Reshaping a nanobody against a tail tube protein

The surface this nanobody covers is a largely helical patch on the tail tube GTA-gp10-like protein from Hyphomicrobiales, where hydrophobic side chains lie among polar ones and short loops. Every structure and outcome here is a computer prediction, judged at the interface and not measured.

Target (possibly a single domain): MSTLSVNGARGEVALRVGGVDLVIAAEIGRLAAVSTALECKSFIDLYQRLLGAEVAATMAAIQHLTVKGDAGQAVQELRLTDFTACKNAFTAALMHHVGEDAGKDAAVKEGETATKKSPSPSETG

Starting nanobody: QVQLAESGGGLVQAGGSLRLSCAASGRTSSIFLMGWFRQAPGKERDFVAGITVSTGNSYYADSVKGRFTITRDNYKNTLYLQMDSLKPEDTAVYYCKGVVFIPALDRGIAVWGQGTLVTVSS

Here is the predicted structure of the unmutated complex.
């Protein structure tokens, strides 16, 4: 069990690599950092490499998507048996974050508190 | 241009099974990820399971692994979630999500269904 708090409303996802507990999030700025590190040609290129668990993409994603936990130690302890957990976490993180509309209070705050005025379809009904 | 509609929710006893469906309509060829999320009362929305449309590779949250199965019927453009060995902790509103790739923007956008309630009683 991880002792790190996970804010699911912000798209945070728990991930354990080796003996290291992490929390990751696929916010657009973090995804851009991964894309830059991998020299991706496009975001679809990035998505395909992350979802396919490419070794370099997995290491870059651990490094750049981690919001809590020791990403550097996690990369050092990464083993082949961890790749399924990584794929699951990356899929969940992308599913949370990809497709956020510009407009309201996206992941980029407007200087306001992080009160969740989520435009989630069913919660406002 | 993509619409998603869930069905199959309901009340079931612990240990029972349900199958959720999510029918996609519109420009469904642009969907590249589909999945299920759930939100219990007073809790945050959690990832349940996802599937990559082009490969059929499926991914599961640890809390449902081995009990839930995600599948997709490409001909019907329908996503399924088979839920077995249900527990009271699985009680939640279940949402279908599709991620639609927009080439002009080089990014995906989310499409959500309305949600379907699953209640698991002891």
């Amino acid at each position: 069990m991880s002792t790190l708090s996970v804010n699911g409303a912000r798209g945070e996802v728990a991930l354990r690599v080796g003996g290291v507990d992490l929390v990751i999030a696929a916010e657009i700025g973090r995804l851009a950092a991964v894309s830059t590190a991998l020299e991706c040609k496009s975001f679809i290129d990035l998505y395909q490499r992350l979802l396919g668990a490419e070794v370099a993409a997995t290491m870059a994603a651990i490094q750049h998507l981690t919001v809590k936990g020791d990403a550097g130690q996690a990369v050092q302890e990464l083993r082949l048996t961890d790749f399924t957990a990584c794929k699951n976490a990356f899929t969940a993180a992308l599913m949370h974050h990809v497709g956020e509309d510009a407009g309201k209070d996206a992941a980029v705050k407007e200087g306001e508190t992080a009160t969740k005025k989520s435009p989630s379809p069913s919660e406002t009904g | 241009q993509v619409q998603l509609a869930e069905s199959g929710g309901g009340l079931v006893q612990a240990g029972g099974s349900l199958r959720l469906s999510c029918a996609a309509s519109g420009r469904t060829s642009s969907i590249f990820l589909m999945g299920w999320f759930r939100q219990a009362p007073g809790k945050e929305r959690d990832f349940v399971a996802g599937i990559t449309v082009s490969t059929g590779n499926s991914y599961y949250a640890d809390s449902v692994k081995g009990r839930f199965t995600i599948t997709r019927d490409n001909y019907k453009n329908t996503l399924y979630l088979q839920m077995d060995s249900l527990k009271p902790e699985d009680t939640a509103v279940y949402y279908c999500k599709g991620v639609v790739f927009i080439p002009a923007l080089d990014r995906g956008i989310a499409v959500w269904g309305q949600g379907t309630l699953v209640t698991v009683s002891s």

Residues are numbered sequentially along each chain, not by an antibody convention. Mutations are always in the binder, and each candidate is built on, and compared with, the best design so far.

1. Problem: Binder D106, in CDR3, rests against target S42 and hydrogen-bonds to the backbone of target F43. Assess whether the D106F variant is likely to gain or lose affinity. Solution: Likely to lose affinity. No reliable binding arrangement emerges. Phenylalanine cannot make the side-chain hydrogen bond and may be too bulky here, so D106 stays.

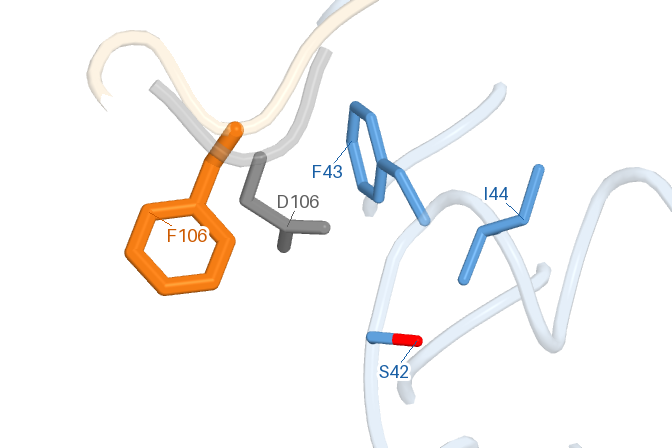
D106F overlaid on the earlier pose near target S42, F43 and I44, with the old side chain gray, the new one orange and target residues blue. In every panel, a dashed line is a polar contact in that particular model; some don't hold up in repeat predictions, and the text doesn't count them.

2. Problem: D106T puts a small polar residue at that same contact with target S42 and F43. Is predicted binding diminished? Solution: No, it is about the same. Threonine only grazes target F43, which suggests that the hydrogen bond is dispensable if the replacement is compact. With no gain, the starting design stands.

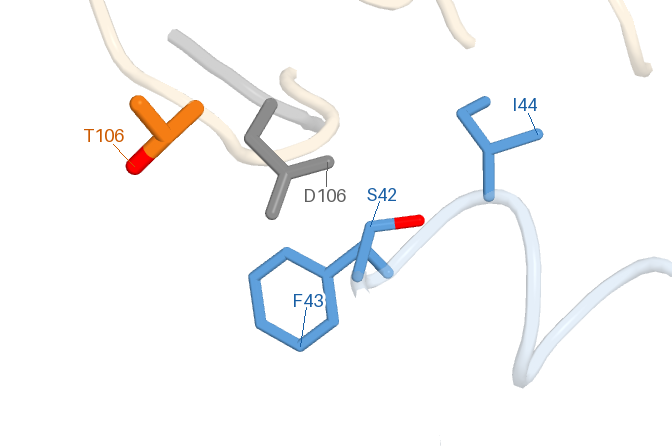
D106T beside target S42, F43 and I44.

3. Problem: Binder L33, in CDR1, lies against target M95. In the prediction, does L33F help or hurt? Solution: It hurts, and the complex can no longer be modelled with confidence. A rigid ring may not fit where leucine does. L33 is kept.

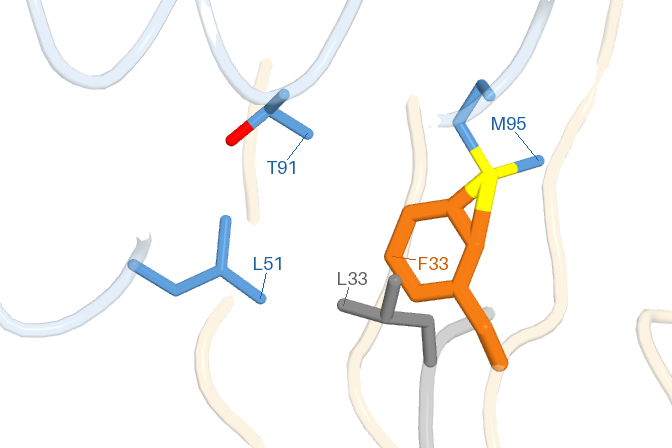
L33F with target L51, T91 and M95.

4. Problem: L33D replaces the leucine touching target M95 with a charged residue. Might this variant be expected to bind more poorly? Solution: No; binding should be similar. Aspartate still contacts target M95, and the binder repositions so that its D46 hydrogen-bonds to the backbone of target A9, perhaps offsetting lost hydrophobic contact. The mutation is not adopted.

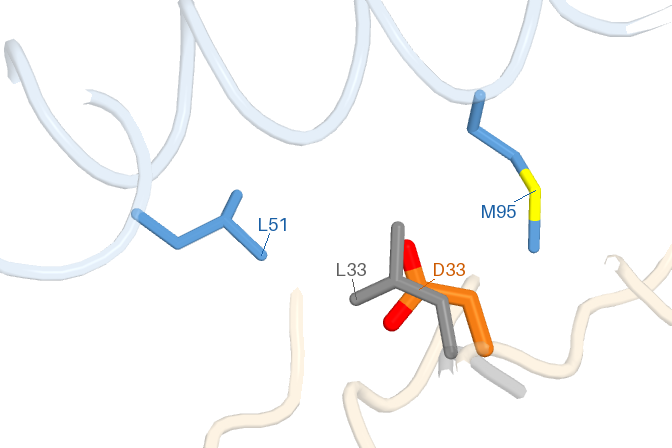
L33D with target L51 and M95.

5. Problem: Binder G108, in CDR3, lightly brushes target Y47, V98 and G99. Assess whether G108A is likely to gain or lose affinity. Solution: Likely to gain affinity. Alanine's own contacts remain faint, now including target A102, but the binder settles differently: its F32 reaches target L51, its Y59 reaches target V13, and its D106 adds a hydrogen bond to the backbone of target I44. Alanine may steady the loop by restricting its backbone. G108A is carried forward.

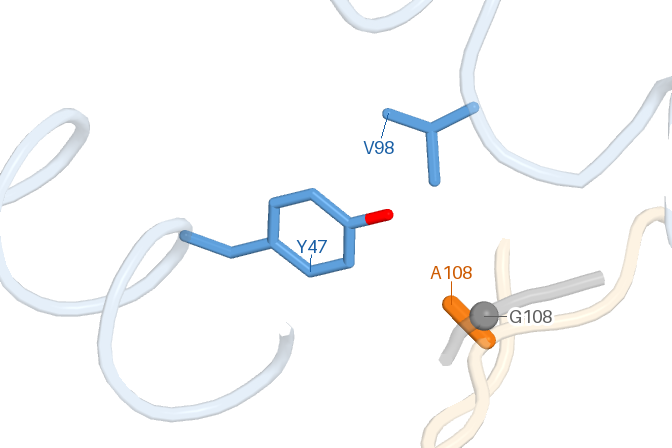
G108A near target Y47 and V98.

6. Problem: In CDR3, binder F101 leans on target I44, while D106 touches target S42 and bonds to the backbone of target F43 and I44. Is predicted binding diminished in F101P+D106R? Solution: Yes, diminished. In an altered pose, proline still meets target I44, but arginine only skims target F43 and the hydrogen bonds are gone. Either the long arginine or proline's constraint on the loop could be responsible. Both are dropped.

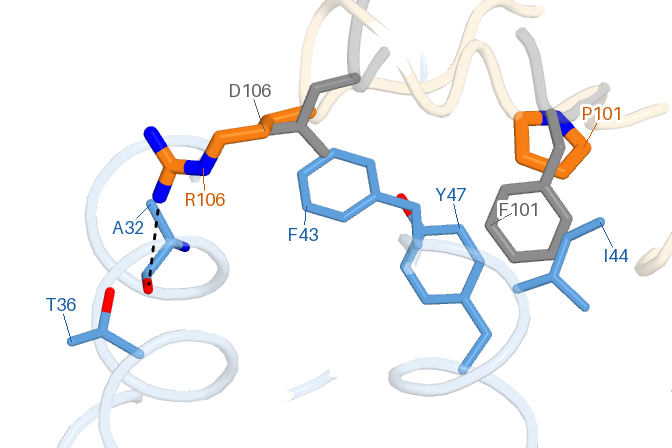
F101P+D106R near target F43, I44 and Y47, with the old binder overlaid on the new pose.

7. Problem: Binder L33 now contacts target L51, L94 and M95, and A108 grazes target Y47, V98, G99 and A102. Is L33I+A108K predicted to help or hurt? Solution: It hurts badly, leaving no dependable model of the complex. A long, charged lysine may be hard to house near target Y47 and V98, though isoleucine's branching could also matter. Neither is kept.

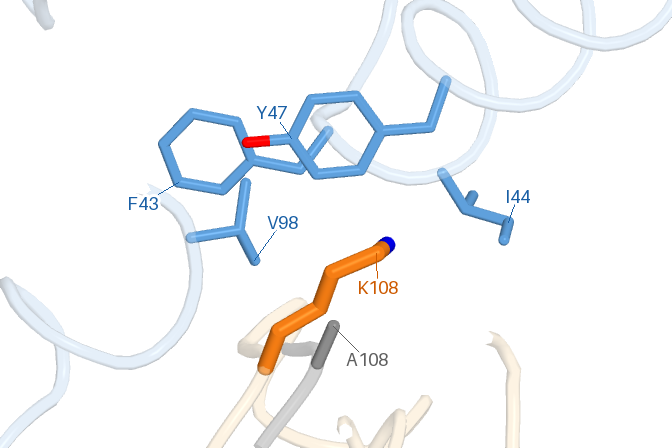
A108K with target F43, I44, Y47 and V98.

8. Problem: In CDR1, binder F32 sits against target Y47 and L51, and G35 just reaches target M95. Might F32I+G35M be expected to bind more poorly? Solution: Yes, much poorer binding is expected, and the binder cannot be placed reliably. The pair removes an aromatic contact and adds bulk beside target M95; either could be the cause. It is discarded.

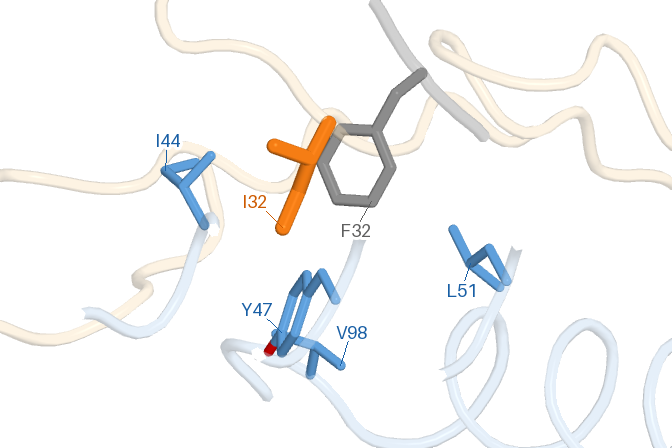
F32I with target I44, Y47, L51 and V98.

9. Problem: In CDR2, binder S58 brushes target N88, and Y59 contacts target V13, N88 and A92. Assess whether S58L+Y59I is likely to gain or lose affinity. Solution: Likely neither; affinity probably holds. The binder moves, leucine remains marginal, and isoleucine lies against target N88, T91 and A92. An aromatic ring appears unnecessary at position 59, but the pair is not adopted.

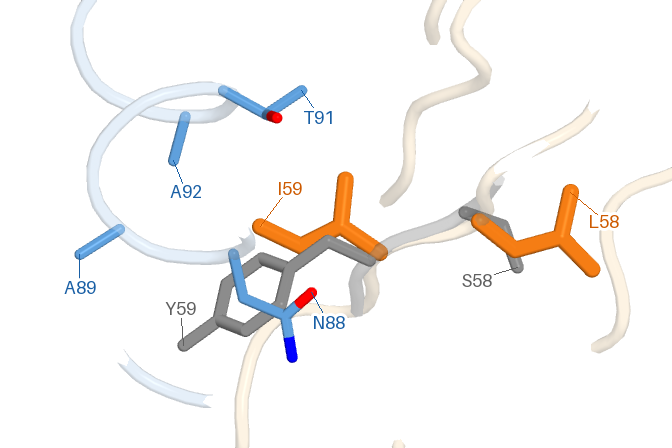
S58L+Y59I near target N88, T91 and A92, with the old binder overlaid on the new pose.

10. Problem: Binder F32 contacts target Y47 and L51, while D106 touches target S42 and bonds to the backbone of target F43 and I44. Is predicted binding diminished in F32L+D106W? Solution: Yes, sharply, with no trustworthy pose. Tryptophan may repeat the crowding suspected for D106F, although losing the F32 ring could contribute. Both original residues stay.

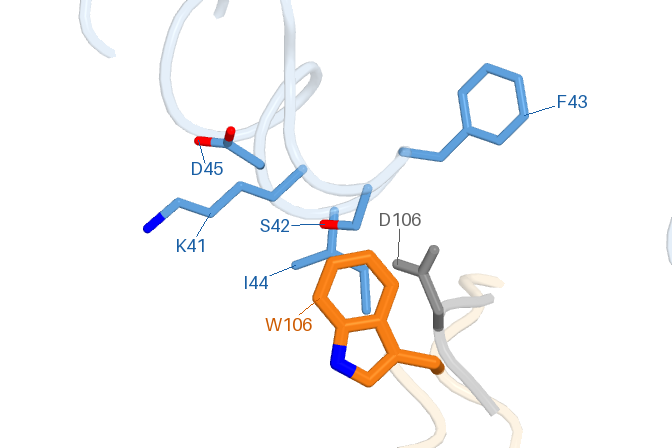
D106W overlaid on the earlier pose near target S42, F43 and I44.

11. Problem: Binder S58 makes only glancing contact with target N88. In the prediction, does S58M help or hurt? Solution: Neither. The binder's placement changes, yet methionine reaches target N88 just as weakly. This position seems too peripheral to reward a larger side chain, and serine remains.

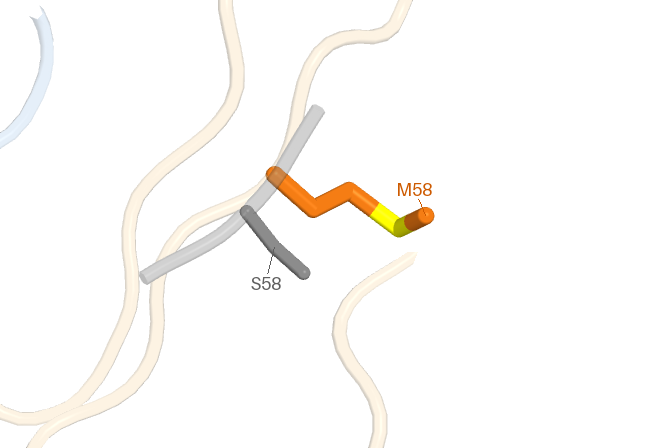
S58M, with no target residue close enough to be drawn.

12. Problem: Binder G35 grazes target M95, and N57, in CDR2, rests against target K87. Might G35Y+N57S be expected to bind more poorly? Solution: Yes, far poorer binding is expected, and no convincing complex forms in the model. Tyrosine may take space that target M95 needs, but the effect of N57S cannot be separated. Both are set aside.

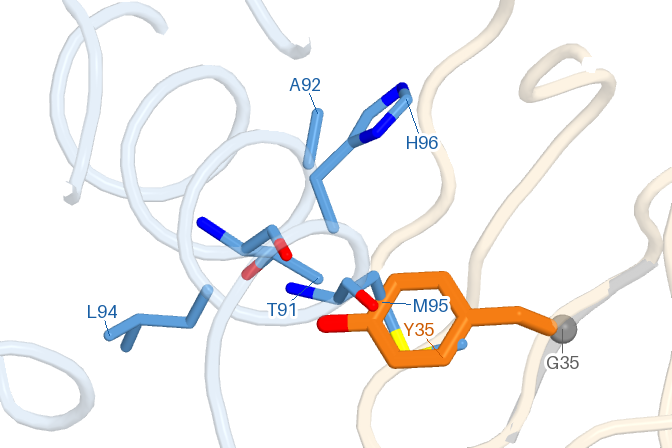
G35Y overlaid on the earlier pose near target L94, M95 and H96.

13. Problem: In CDR3, binder V99 contacts target V98, and F101 contacts target I44. Assess whether V99L+F101Y is likely to gain or lose affinity. Solution: Likely to gain affinity. Leucine spans target M95 and V98, and tyrosine stays on target I44. As the binder adjusts, its F32 trades target L51 for I44, its Y59 leaves target V13, and its D106 loses the bond to target I44. Fuller hydrophobic packing is a plausible reason, though neither mutation is tested alone. Both are carried forward.

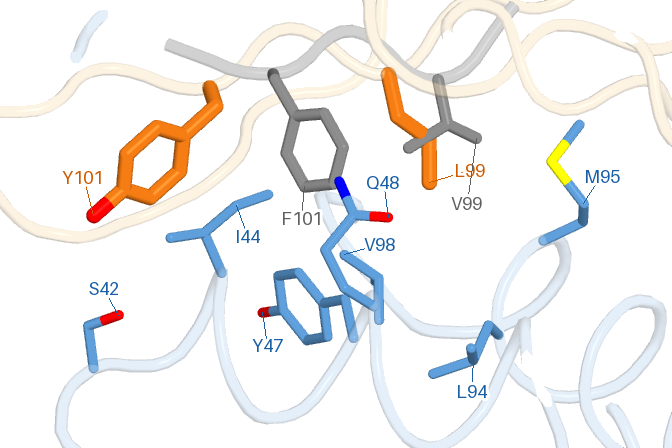
V99L+F101Y with target I44, Y47, M95 and V98.

14. Problem: Binder G35 lies just within reach of target M95, and A110, in CDR3, sits against target G99. Is predicted binding diminished in G35L+A110V? Solution: Yes, severely; the docking becomes unreliable and the pair is dropped. Every enlargement of G35 so far accompanies a large loss, suggesting little room there. Each comes with another mutation, however, and here valine could crowd target G99.

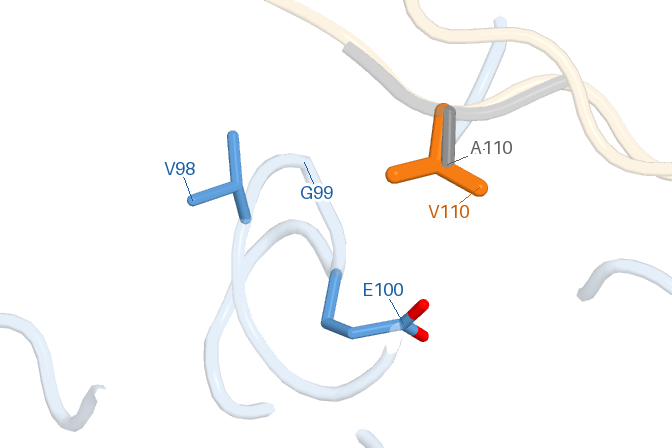
A110V overlaid on the earlier pose near target V98, G99 and E100.

15. Problem: Binder I109, in CDR3, has only slight contact with target G99. Is I109N predicted to help or hurt? Solution: It helps. Asparagine lightly touches target G99, A102 and D105. In the adjusted pose, binder L33 gains target T91, binder Y59 gains target L51, and the backbone of binder Y60 hydrogen-bonds to target N88. A polar residue may suit this acidic stretch, though its faint contacts do not explain the distant gains. I109N is carried forward.

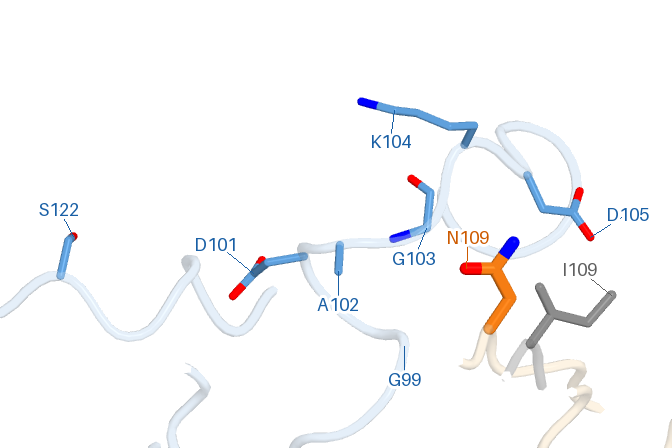
I109N near target G99, D101, A102 and D105.

16. Problem: Binder Y59 now hydrogen-bonds to the backbone of target L51 and contacts target L51, K87, N88 and T91. Might Y59R be expected to bind more poorly? Solution: Yes, poorer binding is expected. Arginine keeps target K87, N88 and T91 but misses L51. The binder moves, breaking its L33 contact with target T91 and its Y60 bond to target N88. In this pose arginine's positive charge sits near target K87, probably an unrewarded repulsion. Y59 stays.

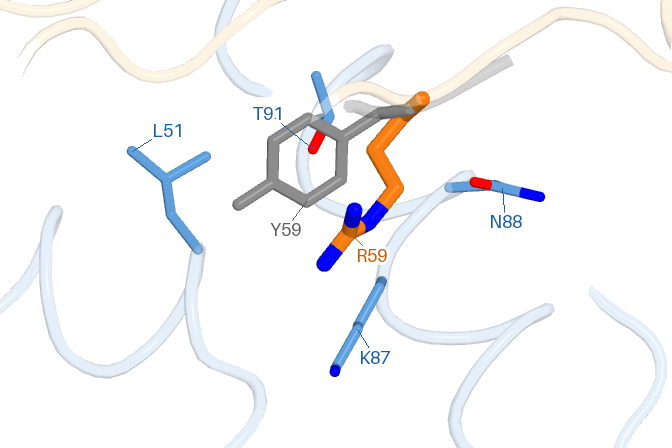
Y59R with target L51, K87, N88 and T91.

17. Problem: Binder T52, in CDR2, only skims target L51. Assess whether T52V is likely to gain or lose affinity. Solution: Likely to lose affinity. Valine does press against target L51, but the binder repositions: its Y59 loses both packing and hydrogen bonding with target L51, and its L33 leaves target T91. The new contact apparently costs more than it brings, so T52 stays.

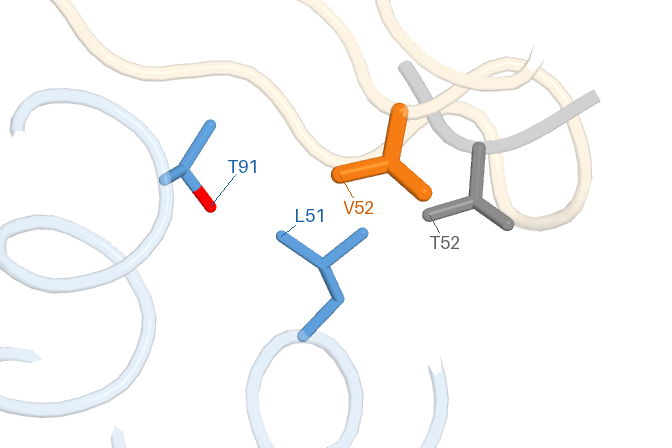
T52V with target L51 and T91.

18. Problem: Binder T52 grazes target L51, while Y59 bonds to that residue's backbone and contacts target L51, K87, N88 and T91. Is predicted binding diminished in T52V+Y59R? Solution: No; it is enhanced, although each mutation alone is unfavorable. In a new pose, valine covers target L51, and arginine hydrogen-bonds to target T91 and the L51 backbone while contacting target K87, N88 and T91. Binder A110 also gains a backbone-to-backbone hydrogen bond with target G99. Valine seems to take over tyrosine's packing and arginine its hydrogen bonding. Both are kept.

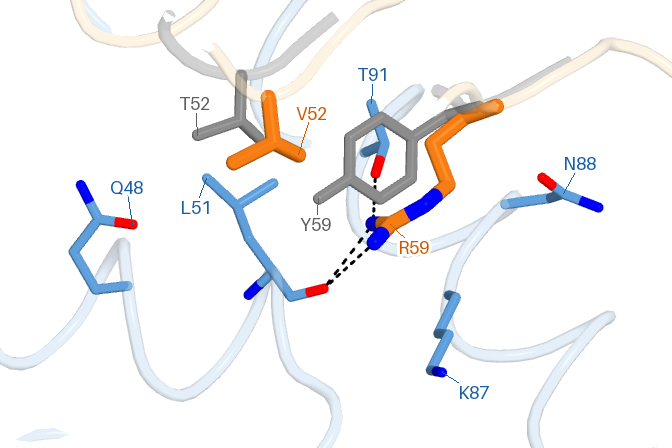
T52V+Y59R with target Q48, L51, K87, N88 and T91.

That candidate is the best overall. It carries T52V+Y59R+V99L+F101Y+G108A+I109N, has a confidently modelled interface, and is predicted to bind far better than the starting nanobody.

Final design: QVQLAESGGGLVQAGGSLRLSCAASGRTSSIFLMGWFRQAPGKERDFVAGIVVSTGNSRYADSVKGRFTITRDNYKNTLYLQMDSLKPEDTAVYYCKGLVYIPALDRANAVWGQGTLVTVSS

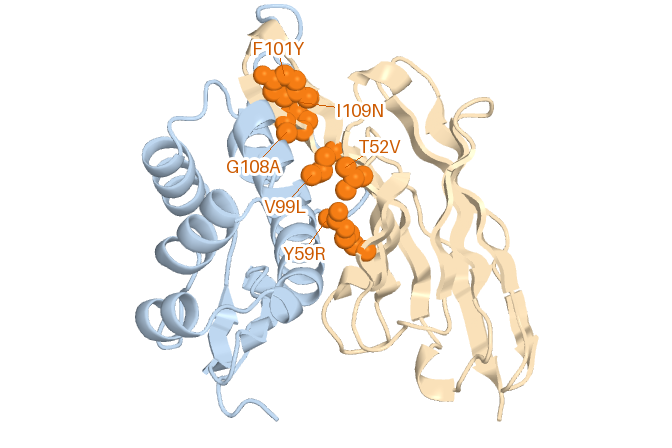
The whole final complex, with the target pale blue, the binder pale orange and side chains that differ from the start as orange spheres.

The predictions favor hydrophobic cover for target M95 and V98. Binder L33, F37, F47 and L99 surround M95, with L99 also reaching V98, while binder K97 bonds to the M95 backbone. They also favor aromatic residues at binder positions 32 and 101 over target I44, with F32 extending to target Y47 and L51, although these rings are only ever changed alongside other mutations.

At target L51 and T91, the preferred arrangement is a small hydrophobic residue at binder 52 together with a long hydrogen-bond donor at 59. Elsewhere the models favor compact residues: aspartate or threonine at binder 106 by the target F43 backbone, alanine at 108 by target Y47, and polar asparagine at 109 and alanine at 110 by target G99.

The predictions argue against aromatic bulk at binder 33 or 106, and against making T52V or Y59R alone. Less certainly, since the evidence comes from paired mutations, they discourage enlarging binder G35, A108 or A110. Extra bulk at binder 58 brings no predicted benefit.